# Nanobody mutants against a DUF7831 domain-containing protein

The target was a bacterial DUF7831 domain-containing protein.

Target sequence: MFLQQGLMVIKQKMIYRQDLQQNPDKIYLFGDNEERRGLGGQAIQMRGEPNAVGVRTKRRPRLKESDFWTDETFDSNCRLIEEDLAPVRQHLAAGGTVIMPEDGIGTGLAQLAERAPKTYVYLQEAFASLI

Starting nanobody, numbered sequentially along the chain: EVQLVESGGGLVQPGGSLRLSCAASRFTFDDDDMYWVRQAPGKGLEWVSEIDLEGDVTKYPDSVKGRFTISRDNAKNTLYLQMNSLRPEDTAVYYCAADYDDEKMFLRLLREDYRGQGTLVTVSS

Computed backbone of the complex, before any changes:
Amino acid sequence: MFLQQGLMVIKQKMIYRQDLQQNPDKIYLFGDNEERRGLGGQAIQMRGEPNAVGVRTKRRPRLKESDFWTDETFDSNCRLIEEDLAPVRQHLAAGGTVIMPEDGIGTGLAQLAERAPKTYVYLQEAFASLI
Amino acid sequence: EVQLVESGGGLVQPGGSLRLSCAASRFTFDDDDMYWVRQAPGKGLEWVSEIDLEGDVTKYPDSVKGRFTISRDNAKNTLYLQMNSLRPEDTAVYYCAADYDDEKMFLRLLREDYRGQGTLVTVSS
Repeated sequence: MFLQQGLMVIKQKMIYRQDLQQNPDKIYLFGDNEERRGLGGQAIQMRGEPNAVGVRTKRRPRLKESDFWTDETFDSNCRLIEEDLAPVRQHLAAGGTVIMPEDGIGTGLAQLAERAPKTYVYLQEAFASLI
Repeated sequence: EVQLVESGGGLVQPGGSLRLSCAASRFTFDDDDMYWVRQAPGKGLEWVSEIDLEGDVTKYPDSVKGRFTISRDNAKNTLYLQMNSLRPEDTAVYYCAADYDDEKMFLRLLREDYRGQGTLVTVSS
């Protein structure tokens, strides 16, 4: 038996929609919003595919100030993150593979490190716990 | 119905520059965020840039950050993409899109028959 623990969560630099379609047994993660809409960032490659899991990091897909999470709603932010990661944890527990963008989640359009630093740390710890 | 027409593509050597334009034919241009996306030969769509409705906030993936600049002129209903330091991997058909508060724009980008012509950028090595 040659399965390696580190191969279950893989970071991939460029993810295209055909990757998801060719690998239906793998889960692909992308940064999402509470409306589950829009095509910004990696969502254009992944939204709508059955093996894509959106991990929420924003309120809405747009770039108005009110569309971003801040730490004023830290507890709610963390609850939503855990809800989205639940199927990911189940997939890993079953021996499945999870693909994450190398650029990270919450680091692009959501600007979590700048706008919600406590939420950002929570998210990074949550991803570390998947290993 | 909103019509978005891309232009400004062409053949350019690596390291060169191009400026793309996107003209909107309807008056709703300044109601929403705007995007540039691209499709390289044999690949799916890739998000390239986003700008907010006022033009104050811009975002880019690392693959183009520092080389591409999105801008908009709401008085002219026009979106721009300034592309500098072009590389062969930037070769693609480029499309503009608006982020409507409905699913119509999503379907337009995903369905080739709704997508329009785009503008071809070829960076020859």

All structures were generated by a model, and the effects on binding were predicted from them rather than measured.

## L110Y

The first mutant carried L110Y in the nanobody's CDR3, and predicted affinity decreased. The change replaced leucine with a larger aromatic side chain, but neither version could be placed reliably on the target, so contacts offered no explanation. The starting design remained the parent, the sequence on which the next mutant was built.

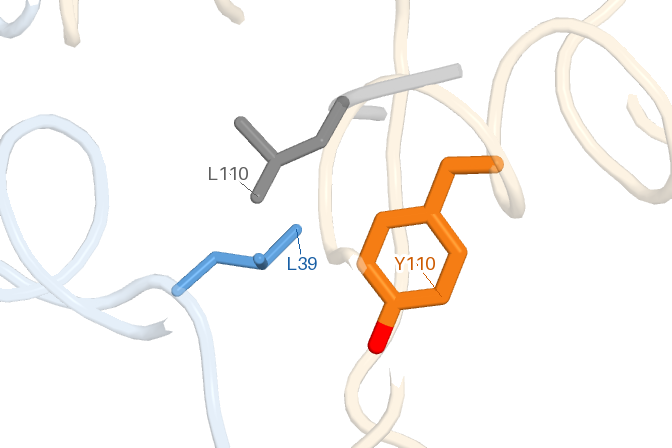
L110Y near target L39, with the old side chain gray, the new one orange and target residues blue. In every panel, a dashed line is a polar contact in that particular model; the text goes by what most predictions agree on, which may be fewer bonds.

## E103I

E103I, also in CDR3, was predicted to diminish binding. An acidic side chain became a branched hydrophobic one, but the binding geometry was uncertain before and after, leaving the cause unknown. The change was dropped.

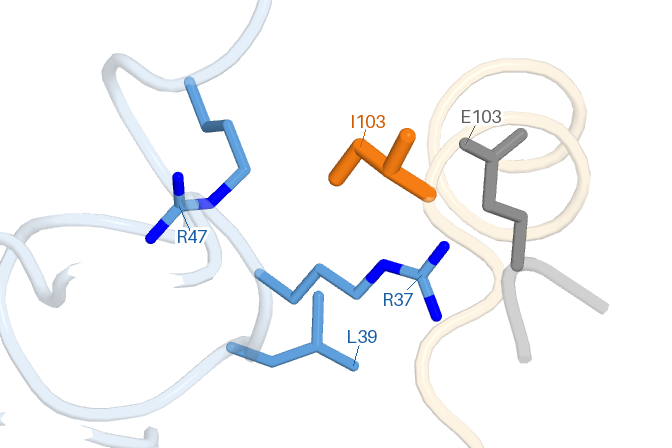
E103I with target R37, L39 and R47.

## K59R and L109P

Pairing K59R in CDR2 with L109P in CDR3 made the nanobody less likely to bind, by the model. Arginine preserved the positive charge, while proline may have constrained the loop. With no dependable placement for either design, neither change could be singled out, and the parent stayed.

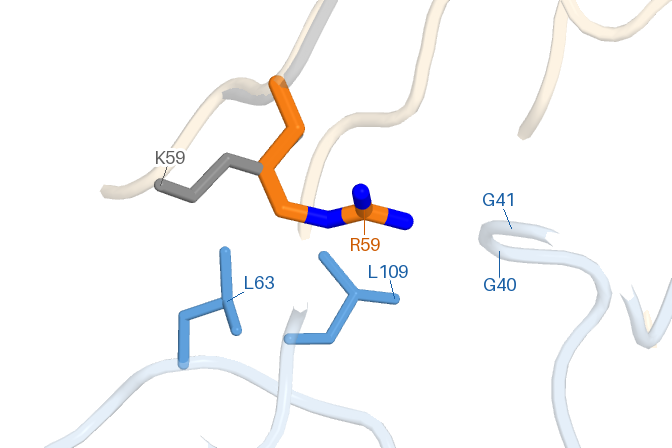
K59R alongside target G40, G41, L63 and L109.

## D99G

With D99G in CDR3, predicted affinity increased greatly. The model now placed the nanobody with confidence, and G99 just grazed target R62. So faint a contact seemed unlikely to explain the gain. More plausibly, removing the side chain gave the loop room or flexibility to settle against the target. This mutant became the parent.

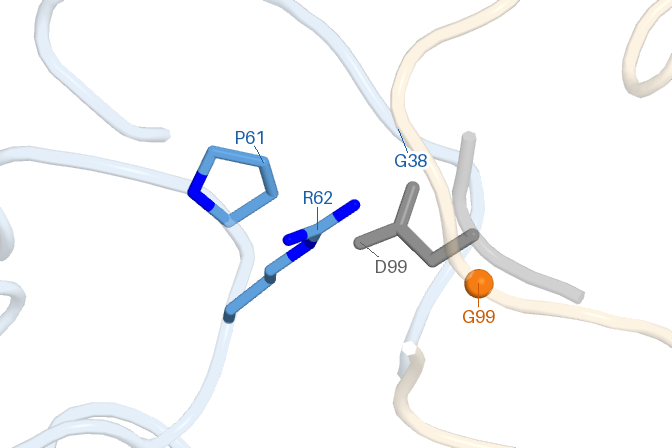
D99G with target G38, P61 and R62.

## D101H

The CDR3 change D101H was predicted to destabilize the complex severely. In the parent, D101 lay against target R37 and formed a salt bridge with it, whereas the mutant had no reliable binding geometry. Histidine lacks the negative charge that complements arginine, which probably accounted for the loss. D101 was kept.

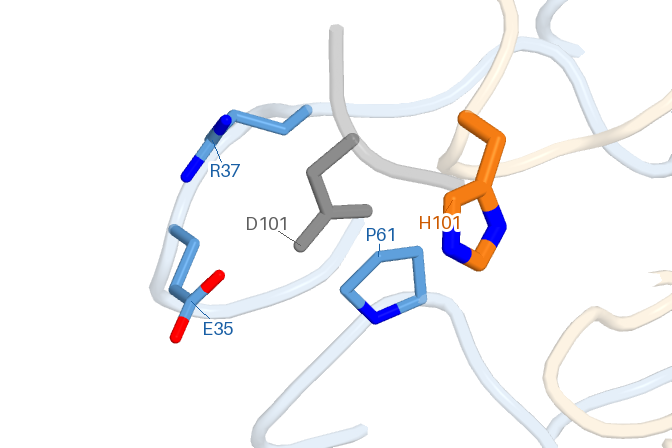
D101H near target E35, R37 and P61.

## D33S and F106L

A mutant with D33S in CDR1 and F106L in CDR3 was expected to be a much weaker binder, and was set aside. The parent's D33 rested against target R62 and hydrogen-bonded to the backbone of target L63; serine only brushed R62. Residue 106 contacted target L39 either way.

Elsewhere, contacts shifted, and nanobody W47 lost its backbone hydrogen bond to target Q45. Removing an acid beside an arginine looked like the costlier change, though it was not tested alone.

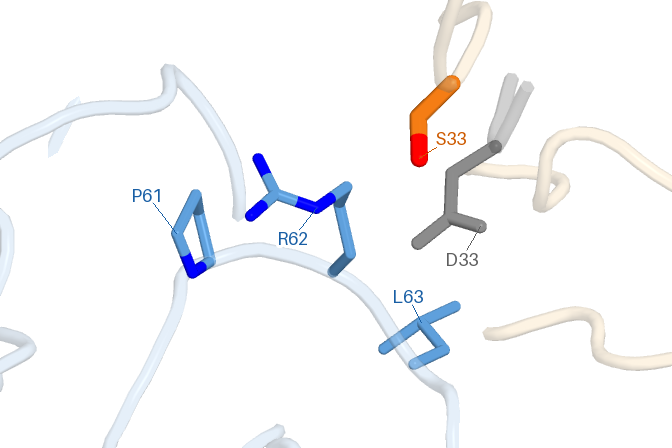
D33S with target P61, R62 and L63.

## D33Y and F106L

Predicted affinity also fell sharply when D33Y accompanied F106L. The parent's contacts from D33 to target R62 and L63, and from F106 to target L39, gave way to an uncertain placement. Neither small serine nor bulky tyrosine supplies aspartate's charge, a possible reason why both mutants suffered. The parent was unchanged.

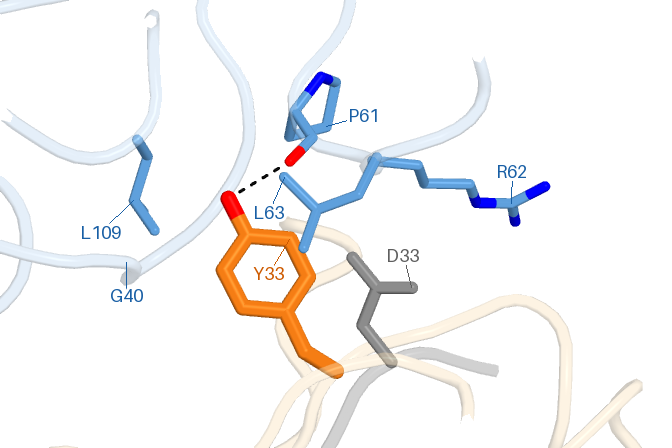
D33Y among target G40, P61, R62, L63 and L109.

## L109F

By the model, L109F in CDR3 made the nanobody far less likely to bind. Leucine had nestled against I44 in a target helix, but the mutant could not be positioned confidently. Both side chains are hydrophobic, so the ring's size or shape may have been the problem. Leucine stayed.

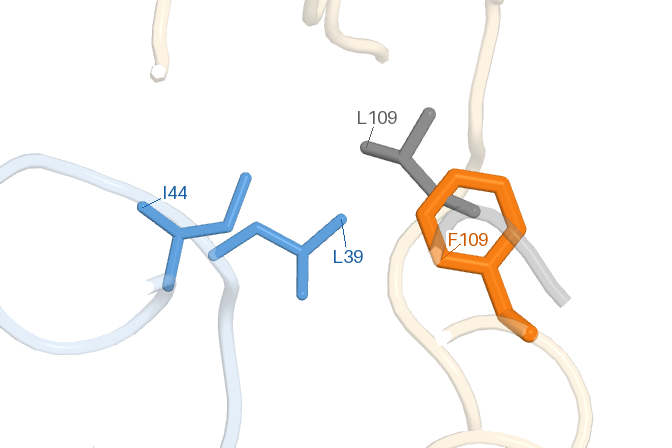
L109F beside target L39 and I44.

## L53P and K59R

The CDR2 changes L53P and K59R left predicted affinity about the same. Proline gave up leucine's glancing contact with target K64. R59 kept lysine's contacts with target G108, L109 and Q111, and added hydrogen bonds to the target backbone at T107 and G108. Meanwhile, nanobody D32 lost its salt bridge to target R62, perhaps offsetting those additions. Neither change was carried forward.

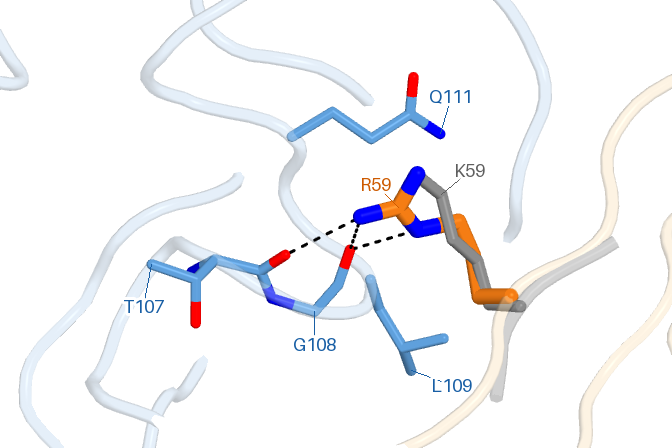
K59R with target T107, G108, L109 and Q111.

## D32I, D33I and G99P

Together, D32I and D33I in CDR1 and G99P in CDR3 were predicted to diminish binding greatly. All three original residues had met target R62, D32 through a salt bridge, and the mutant had no well-defined position. The isoleucines removed negative charge around that arginine, while proline restricted a previously flexible backbone. Either effect could have hurt, and the parent was retained.

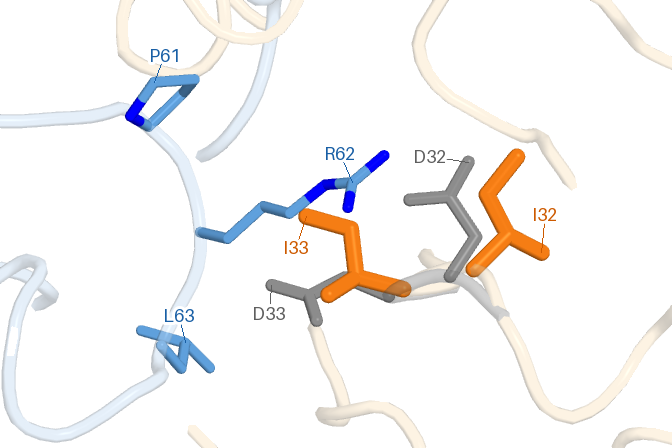
D32I and D33I near target P61, R62 and L63.

## D33F, D52V and F106L

Combining D33F, the CDR2 change D52V and F106L produced a large decrease in predicted affinity. In the parent, D33 engaged target R62 and L63, D52 leaned on target L63, and F106 met target L39. The mutant's interface was too uncertain to read. The result fitted a preference for aspartate at position 33 without isolating it, and the changes were discarded.

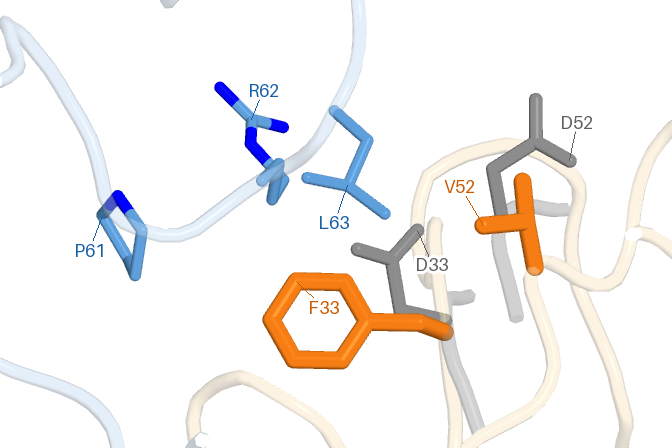
D33F and D52V with target P61, R62 and L63.

## F29D, E103D and F106L

F29D in CDR1, with E103D and F106L in CDR3, was predicted to boost binding, and this mutant became the parent. Position 29 had no consistent target contact before or after. D103 lightly touched target R37, where glutamate had made no lasting contact, and L106 reached target R47 as well as L39.

Nanobody Y35, W47 and K59 gained contacts with target L39, G40 and L63, respectively. Losses included nanobody D32's salt bridge and D33's hydrogen bond, so no single change could be credited. Still, F106L was tolerated here, suggesting that its earlier partners had caused those declines.

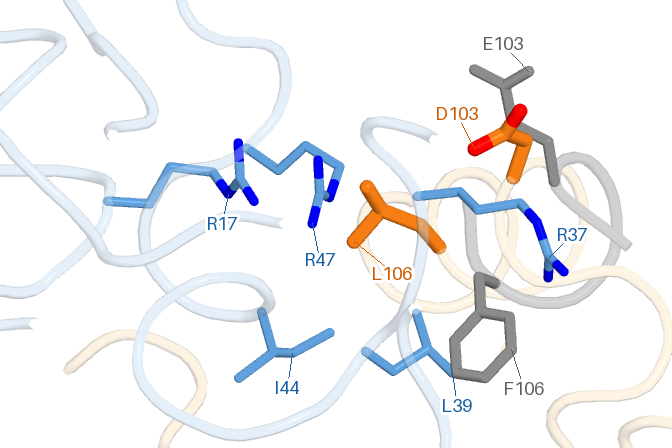
F106L and E103D with target R17, R37, L39, I44 and R47.

## V57T and G99E

The mutant bearing V57T in CDR2 and G99E in CDR3 was expected to be a far weaker binder. Threonine preserved valine's contact with target L63. Glutamate replaced G99's backbone hydrogen bond to target R62 with a salt bridge, and pressed against target P61 and R62.

Although nanobody L45 gained contacts, Y35 lost target L39, E46 lost target M14, and W47 lost its hydrogen bond to target Q45. A side chain at position 99 may have shifted the wider interface, consistent with glycine's earlier advantage over aspartate. Neither change was kept.

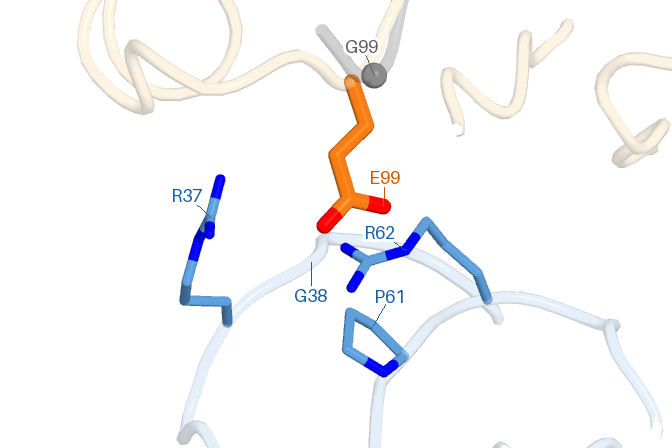
G99E beside target R37, G38, P61 and R62.

## D33S, V57E and L110F

D33S, V57E and L110F, spread across the three CDRs, were predicted to destabilize the complex. E57 kept valine's contact with target L63, adding hydrogen bonds to the target backbone at L63 and K64 and a salt bridge to K64. F110 retained target R17 and also reached I44.

However, S33 lost hold of target R62, and E57 sat near the like charge of target D67. Those costs may have outweighed the additions, and the parent stood.

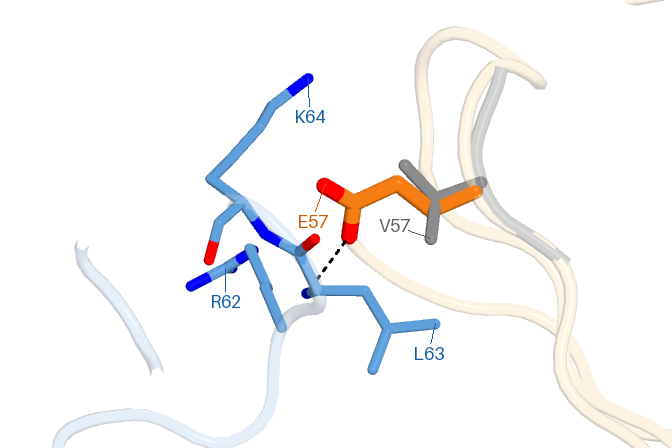
V57E with target R62, L63 and K64.

## K59G and L106F

Predicted affinity increased with K59G in CDR2 and L106F in CDR3, and both were kept. Lysine had lain against target L63 and L109, whereas glycine only skimmed L109. The restored F106 held target L39 but not R47.

Nanobody E50 now met target L109, L45 returned to target I44, and D33 regained its hydrogen bond to target L63, although D102 lost a salt bridge to target R62. Removing lysine may have made room for E50, but the changes were not tested separately.

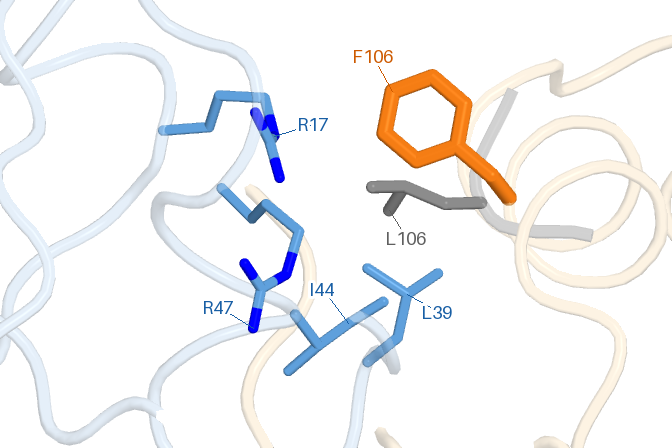
L106F with target R17, L39, I44 and R47.

## The final design: F29D, K59G, D99G and E103D

This last mutant was the best overall. It had a confidently modelled interface and was expected to be a much stronger binder than the starting nanobody.

Final sequence: EVQLVESGGGLVQPGGSLRLSCAASRFTDDDDDMYWVRQAPGKGLEWVSEIDLEGDVTGYPDSVKGRFTISRDNAKNTLYLQMNSLRPEDTAVYYCAAGYDDDKMFLRLLREDYRGQGTLVTVSS

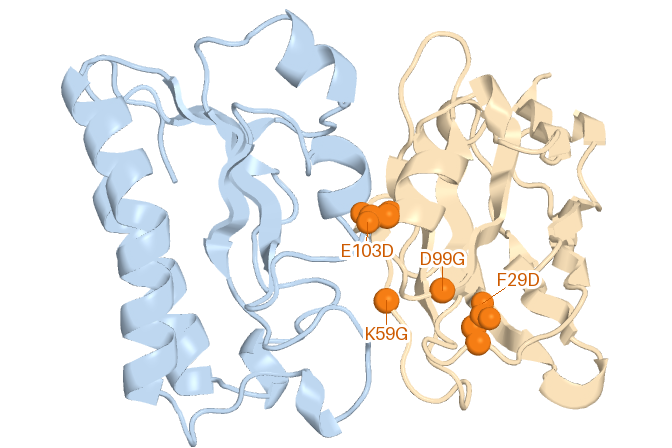
The whole final complex, with the target pale blue, the nanobody pale orange and side chains that differ from the start as orange spheres.

## What this target wants from a binder

The predictions favored aspartates facing the target's loop arginines. In the final design, nanobody D31 and D33 met target R62, D33 hydrogen-bonded to the backbone of target L63, and D102 formed a salt bridge with target R37. Aspartate was also preferred to histidine at nanobody position 101. Glycine at 99 gave the only gain traceable to a single change.

Hydrophobic CDR3 side chains carried another part of the interface: M105 and F106 against target L39, L109 against target I44, and L110 against target R17. In CDR2, E50, D52 and V57 gathered around target L63, while framework L45 and W47 engaged target I44 and Q45.

The predictions argued against aromatic replacements for the nanobody's leucines at 109 and 110, and against combinations that removed D33 or G99. Extra hydrogen bonds or salt bridges did not ensure better predicted binding when contacts elsewhere were lost.